# Shaping a minibinder for a Reinekea transcriptional regulator

The target is a transcriptional regulator from Reinekea, or possibly one domain of it. Its site combines a largely hydrophobic helical surface with neighboring loops that offer charged side chains and hydrogen-bonding groups.

Target sequence: MTNIIERIQETYAALNKDTVESDLLANLYADNVVFIDPLHRIETLPNLQVYFKNMYQNVSHINFNFTHTLGDDQSAFLAWDMTFVHPKLNGGNAIVVPGTSRVQFANGKITHHQDYFDSTAMLFGHIPLLKQIINLIKNRLN

Starting binder, 67 residues: SLELYYEAKGTLKELRAARKAARAAGDKKALKNLRDETEFVHEFMEQEYPDEYAEDAANGVFPGDNQ

This is the structural model for those sequences.
Amino acid sequence: MTNIIERIQETYAALNKDTVESDLLANLYADNVVFIDPLHRIETLPNLQVYFKNMYQNVSHINFNFTHTLGDDQSAFLAWDMTFVHPKLNGGNAIVVPGTSRVQFANGKITHHQDYFDSTAMLFGHIPLLKQIINLIKNRLN
Amino acid sequence: SLELYYEAKGTLKELRAARKAARAAGDKKALKNLRDETEFVHEFMEQEYPDEYAEDAANGVFPGDNQ
């Protein structure tokens, strides 16, 4: 018996730039979903599909490792580590962002989804401090 | 809120210093990576905070960031 928590994990394991426009999101999210992360509030499934399409097209790789889950037939909390690669960030090396999701369900679909993670760490936290950059470059002059 | 915008501006300041150091050392790989990061931060700021970004650009807040 596949519960909705397992369906979330399976859906996100299957999502990539080739599958993001498939039925994966429509099978998981309600038409009237409210999706919130530290950057945006997205209302409705069509708008969520556009948001995910844009996000998955901007990264060369993304995956979620779900570390802890807790919930019932009405709601869940999921803890995860997101690993992604953006060609312009971190020299093209992987970035790991820990986070959590709070979700609510109705009729077997997500009606509310809120992600919590450190957006500053995700976007800028891999950039070394000035002194560290200068020291690394000075060491190469030796 | 504008907290993330101000974090992005602080990041650009660090990137300017890092690009200057990389250029002085002739470190072409570091300079390329730092230019890529600079471009990403500018694109993020313009996309997410278009009014604030346009005002700062018009006031000359981002000197030499296209280098």

The binder's first helix lies along the target's helical surface, while its second reaches the target loop from H86 to G91. All structures here are modeled, so read every effect on binding as a prediction. Each trial alters the current lead, initially the starting design, and is judged against it.

## The contact faces of both helices

What happens with E37→L, F44→V and E48→I in the second helix?

The design ranks far lower. In the current lead, binder E37 hydrogen-bonds to target H126 and the N90 backbone, F44 rests on target L123 and F124, and E48 hydrogen-bonds to target H40. The variant cannot be placed reliably, perhaps because it gives up both polar bonds and aromatic bulk.

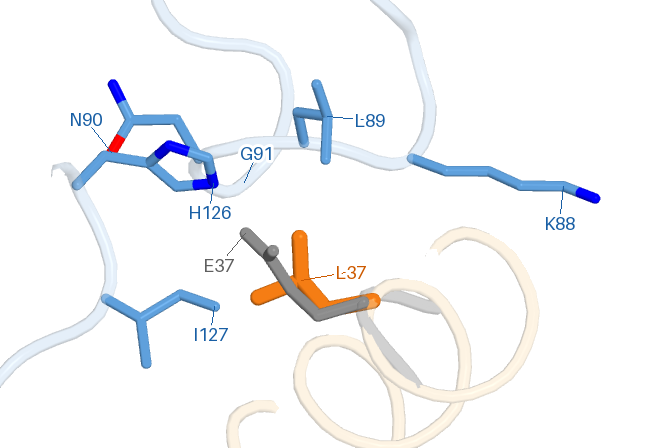
E37→L overlaid on the earlier pose near target N90 and H126, with the old side chain gray, the new one orange and target residues blue. Only one of the repeated predictions is pictured each time, with dashes for its possible hydrogen bonds; the text follows the consensus of the predictions, so the two can differ.

How do A17→F, D36→Y and V41→P fare?

They are strongly disfavored by the calculation. The original residues touch target L130, K88 and F124, respectively, and no dependable arrangement emerges for their replacements. Proline tends to break helices, making it a suspect, though either new aromatic ring could also interfere.

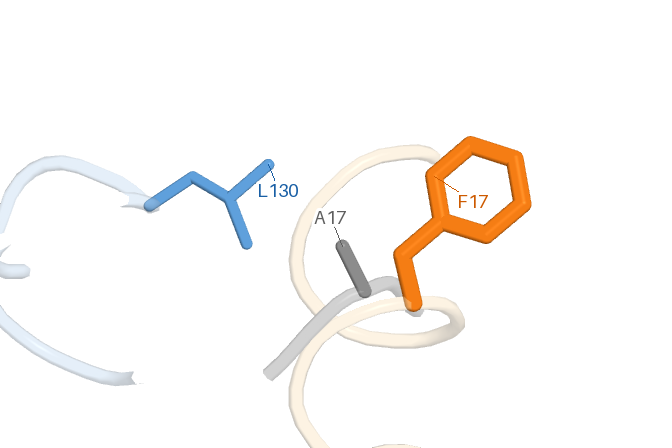
A17→F overlaid on the earlier pose beside target L130.

What comes of T11→R, A25→K and F44→L?

This set ranks lower. Binder R11 keeps target F124 and adds I127, and L44 retains the phenylalanine's partners, but K25 loses the alanine's contact with target L141. Elsewhere, binder L4 leaves target S119, and E37 parts from target I127 and the N90 backbone. These losses may outweigh the arginine's extra reach.

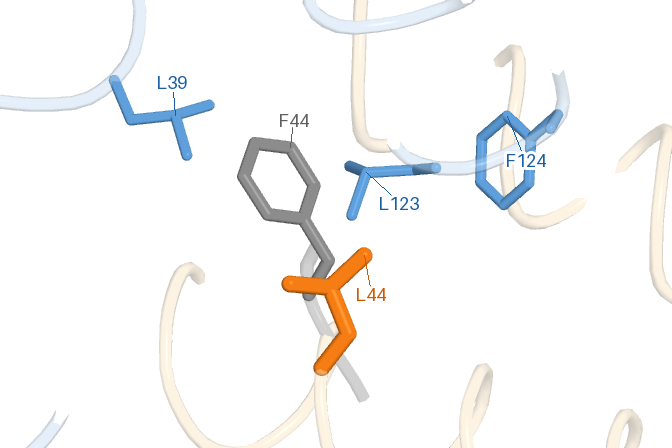
F44→L among target L39, L123 and F124.

## Around the target's K88 loop

What if E37→K and E39→R reverse the charges facing the loop?

The variant underperforms badly in silico. Binder E39 ordinarily forms a salt bridge with target K88, close to the hydrogen bonds of E37. The new side chains have no trustworthy placement, but repulsion from that lysine is a plausible cause.

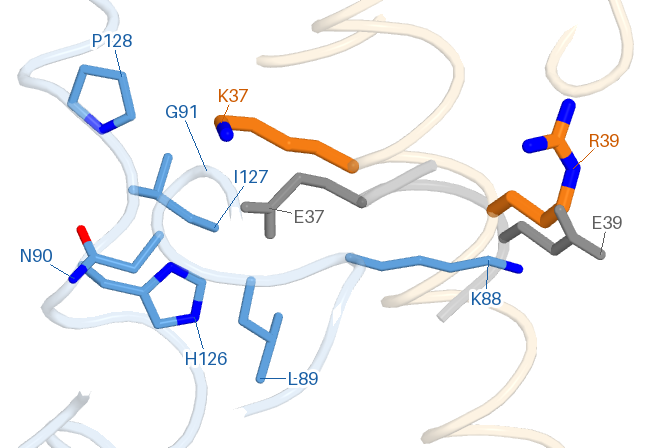
E37→K and E39→R near target K88, N90 and H126.

How does D36→L do alone?

It ranks higher and becomes the current lead. Both aspartate and leucine at this second-helix position lie against target K88. Lysine has a long hydrocarbon stem beneath its charged tip, and leucine probably suits that stem better.

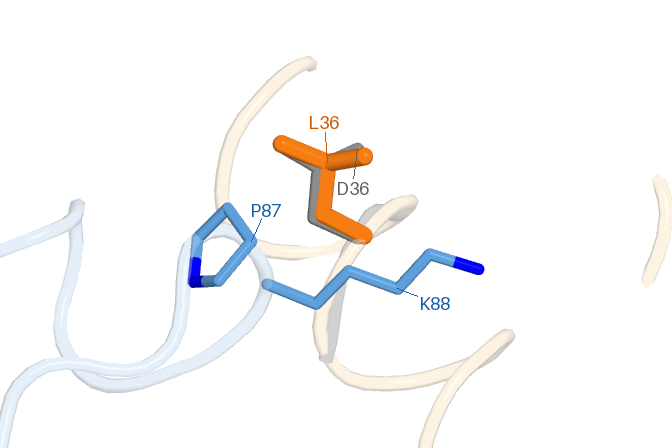
D36→L beside target P87 and K88.

What follows from N33→F and F40→M?

The pair ranks much worse. Binder N33 only grazes target G91, whereas F40 nestles among target H86, K88, L89 and L123. The variant's position is uncertain. Flexible methionine may be a poor substitute for a flat ring, although this trial cannot separate the mutations.

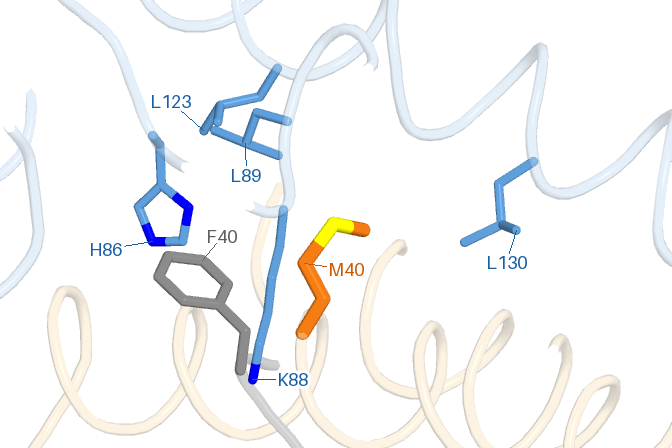
F40→M among target H86, K88, L89 and L123.

And L36→Q together with F40→E?

The calculation heavily disfavors them. Binder L36 and F40 both offer nonpolar surface to target K88, and their polar replacements yield no convincing complex. Burying a glutamate beside target L89 and L123 would likely be costly.

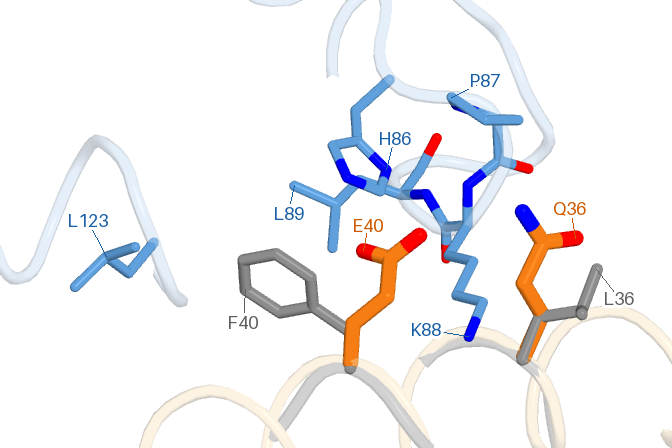
F40→E and L36→Q overlaid on the earlier pose near target K88, L89 and L123.

Where do L4→M and E37→R leave the design?

It ranks far lower. The binder shifts, with M4 keeping target F124 but losing T120 and L123, and binder A17 leaving target L130. R37 leans on target H126 and I127 without the glutamate's hydrogen bonds, suggesting that simply filling this space is insufficient.

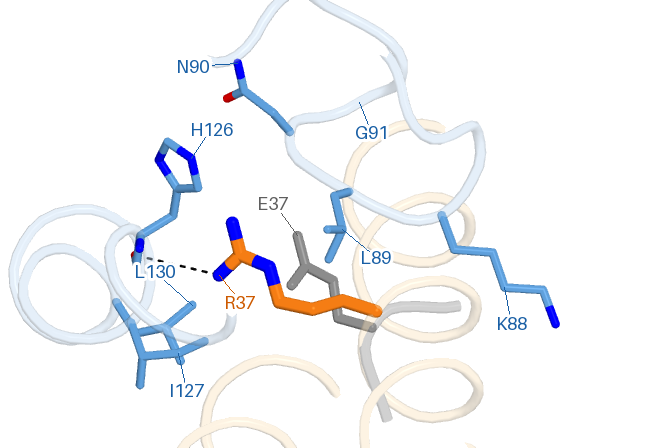
E37→R near target N90, H126 and I127.

## The target's helical surface and its loop border

What does V41→M do in the second helix?

The ranking is essentially unchanged, so the current lead stays. Methionine meets target F124, as valine does. The binder's first helix gains contacts with target I134, I137 and L141 while losing those with T120, I127 and L130, possibly an even trade.

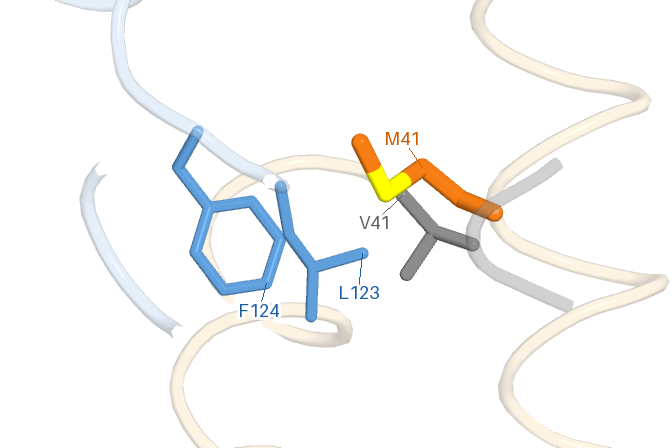
V41→M beside target L123 and F124.

How is E39→Y received?

It is sharply disfavored by the calculation. Tyrosine cannot reproduce the glutamate's salt bridge to target K88, and the binder finds no reliable seat. Because this mutation stands alone, it gives direct reason to think the negative charge matters.

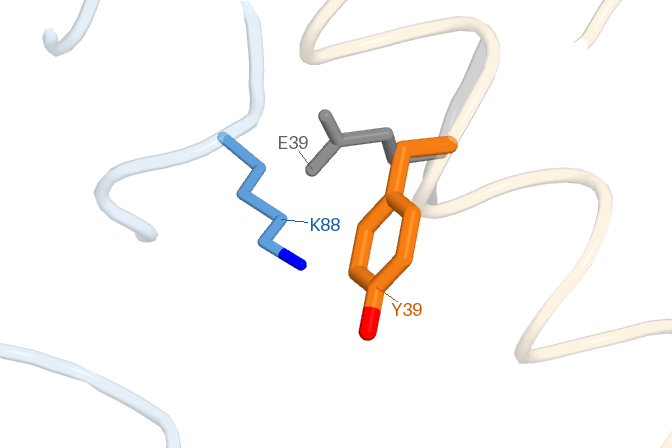
E39→Y overlaid on the earlier pose beside target K88.

What about A30→W, V41→M and P63→D together?

This combination outperforms the current lead in silico, and all three are carried forward. Binder A30 only brushes target R140, whereas the larger W30 lies against target L136. M41 stays on target F124, and D63, in a binder loop, has no lasting target contact, like the proline before it. Binder N33 also settles against target G91, though some contacts lapse, including binder F44 with target F124. Added tryptophan packing could explain the gain, but no trial isolates it.

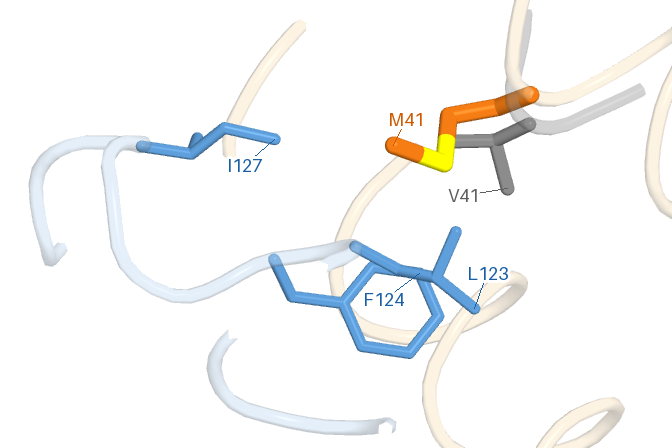
V41→M near target L123, F124 and I127.

How does the first helix take A8→Y, E14→Y and A25→D?

The result ranks far worse. In the current lead, A8 sits against target F124, E14 touches target L129 and L130 and hydrogen-bonds to the latter's backbone, and A25 skims target R140. With no credible placement for the variant, crowding by tyrosine at position 8 remains only a guess.

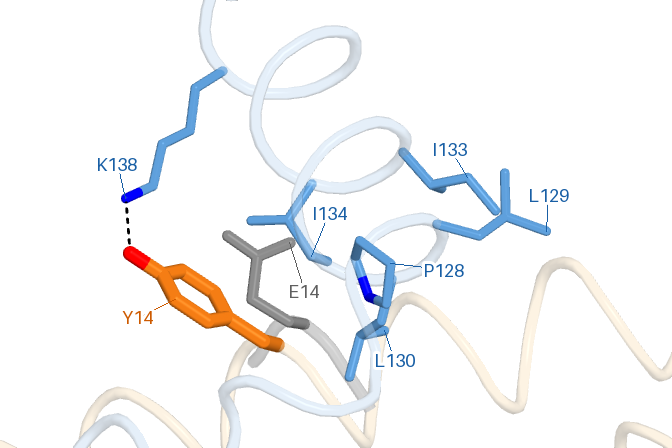
E14→Y near target L129, L130 and I133.

What is the effect of A18→L, F40→M and F44→Y?

The design underperforms by a wide margin in silico. Beforehand, binder A18 touches target I133, and both phenylalanines meet target L123; afterward, the complex is unresolved. Losing the F40 ring again accompanies a steep fall, though added bulk at 18 or a hydroxyl at 44 may contribute.

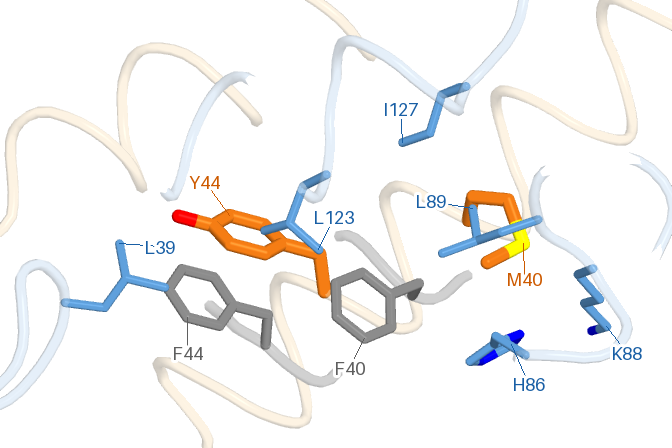
F40→M and F44→Y near target H86, L89 and L123.

Do E14→K and A17→I change the standing?

Yes, the pair ranks better and joins the current lead. K14 gives up the glutamate's contacts with target L129 and L130, including the backbone hydrogen bond, and lies on target I133. I17 also packs against I133, which alanine scarcely reaches. Binder L4 regains target T120, while T11 loses target F124. Fuller hydrophobic cover of I133 may be the benefit, but neither mutation can claim it alone.

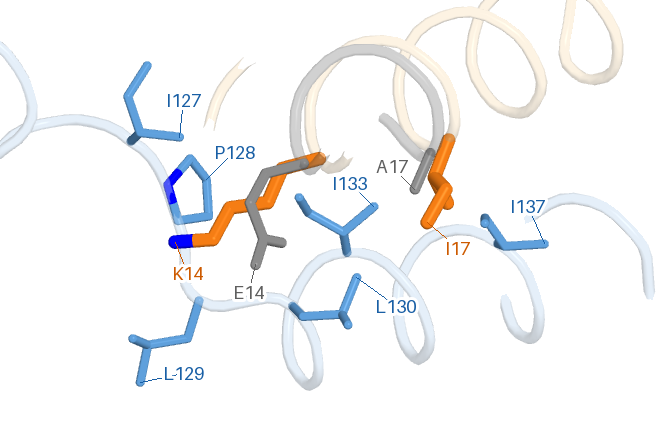
E14→K and A17→I near target L129, L130 and I133.

## The second helix from position 36 to 48

What results from E39→D, F40→N and F44→Y?

They rank much lower. Aspartate shortens the side chain that bridges to target K88, asparagine removes the ring beside target L89, and tyrosine adds polarity near target L123. Any of these could matter, and the modeled complex is too uncertain to say which.

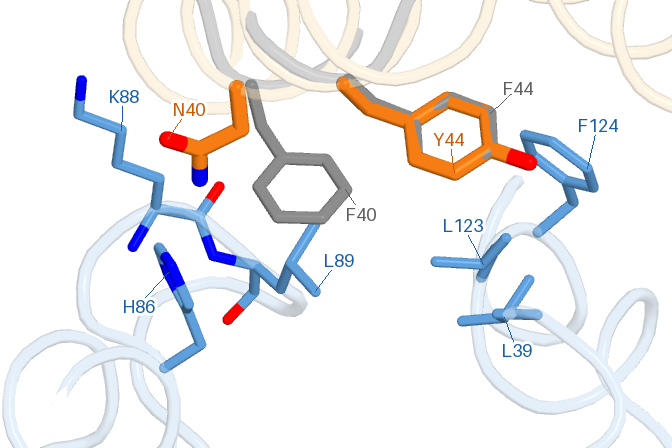
F40→N and F44→Y overlaid on the earlier pose near target H86, L89 and L123.

How does L36→R compare?

It is strongly disfavored by the calculation. Arginine still touches target K88, so the contacts alone do not explain the drop. Placing a positive charge beside lysine may spoil what neutral leucine provides.

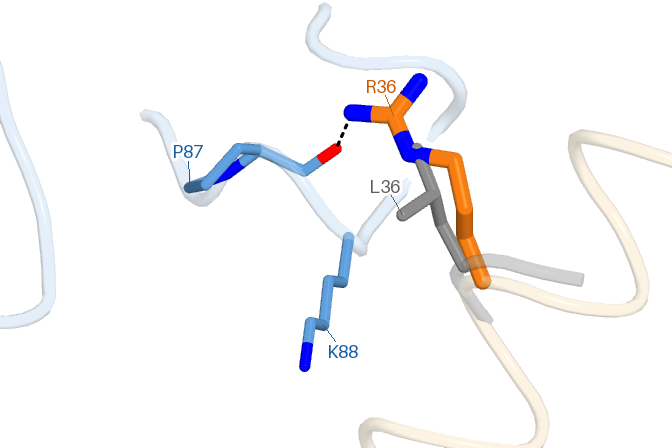
L36→R beside target P87 and K88.

What do E37→S and E39→K bring?

The variant ranks far worse. Serine is probably too short to span target H126 and the N90 backbone as glutamate does, and lysine puts a like charge where the salt bridge to target K88 forms. No clear binding geometry emerges to confirm either idea.

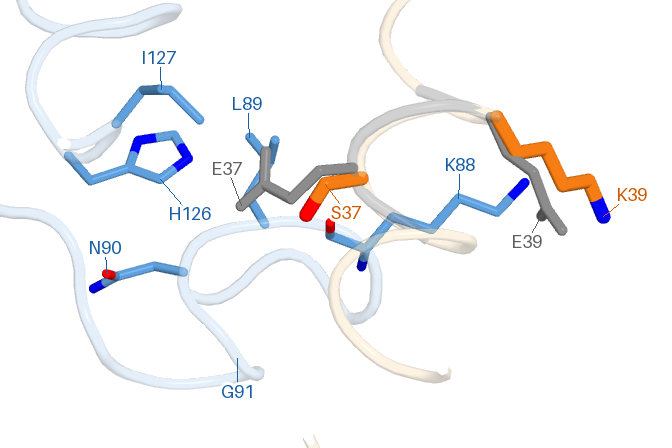
E37→S and E39→K overlaid on the earlier pose near target K88, N90 and H126.

Where does L36→Q with E48→N land?

It greatly underperforms in silico. Q36 still meets target K88, and N48 keeps a hydrogen bond to target H40 while losing the glutamate's packing there. Such modest contact changes hardly account for the result, though a preference for nonpolar surface at 36 would fit.

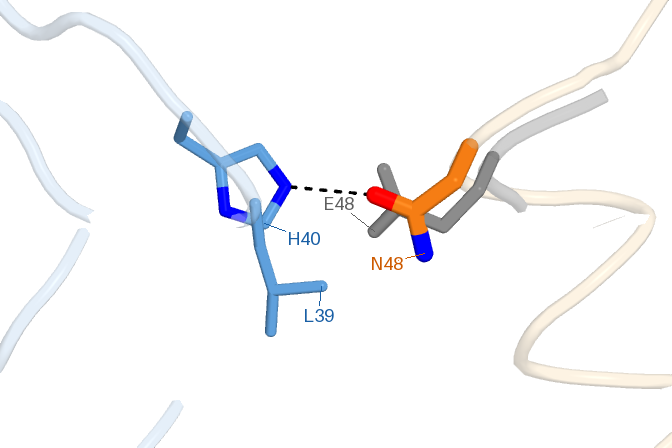
E48→N beside target L39 and H40.

What if E37→D keeps the charge on a shorter side chain?

The design ranks lower. Aspartate preserves the hydrogen bonds to target H126 and the K88 and N90 backbones, but no longer packs against target L89, H126 or I127. Other contacts rearrange, with binder F40 leaving target K88. Glutamate's extra methylene appears to supply a fit that charge alone cannot.

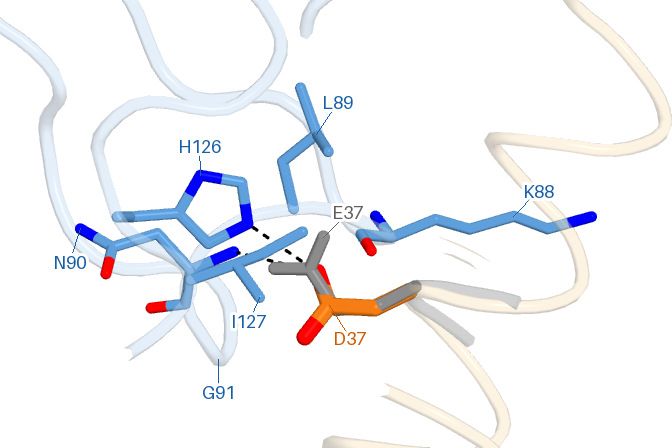
E37→D near target L89, N90, H126 and I127.

## The whole interface

The best design carries E14→K, A17→I, A30→W, D36→L, V41→M and P63→D. It ranks far higher than the start, and its interface is predicted with confidence.

Final sequence: SLELYYEAKGTLKKLRIARKAARAAGDKKWLKNLRLETEFMHEFMEQEYPDEYAEDAANGVFDGDNQ

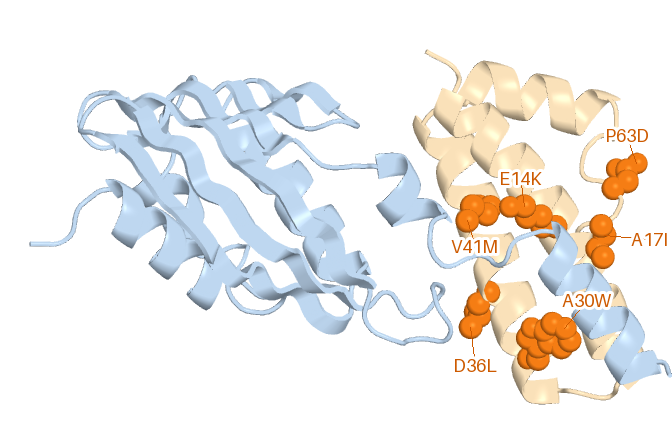
The final complex, with the target pale blue, the binder pale orange and side chains that differ from the start as orange spheres.

What does this target want from a binder?

The predictions favor a second helix that mixes acidic and nonpolar side chains around target K88. Single mutations give the clearest support: leucine at binder position 36, glutamate at 37 for both hydrogen bonds and packing, and glutamate at 39 for the salt bridge. Phenylalanines at 40 and 44 against target L123, and glutamate at 48 against target H40, also appear worth keeping, though they are only ever changed alongside other residues. Either valine or methionine serves at 41.

Along the target's helical surface, the predictions favor longer side chains with hydrocarbon to offer: binder K14 and I17 on target I133, and W30, which ends up against target R140. That evidence also comes from combined mutations.

The calculation disfavors positive charge at binder positions 36, 37 and 39, a shortened side chain at 37, and combinations that remove the ring at 40 or put proline inside the second helix.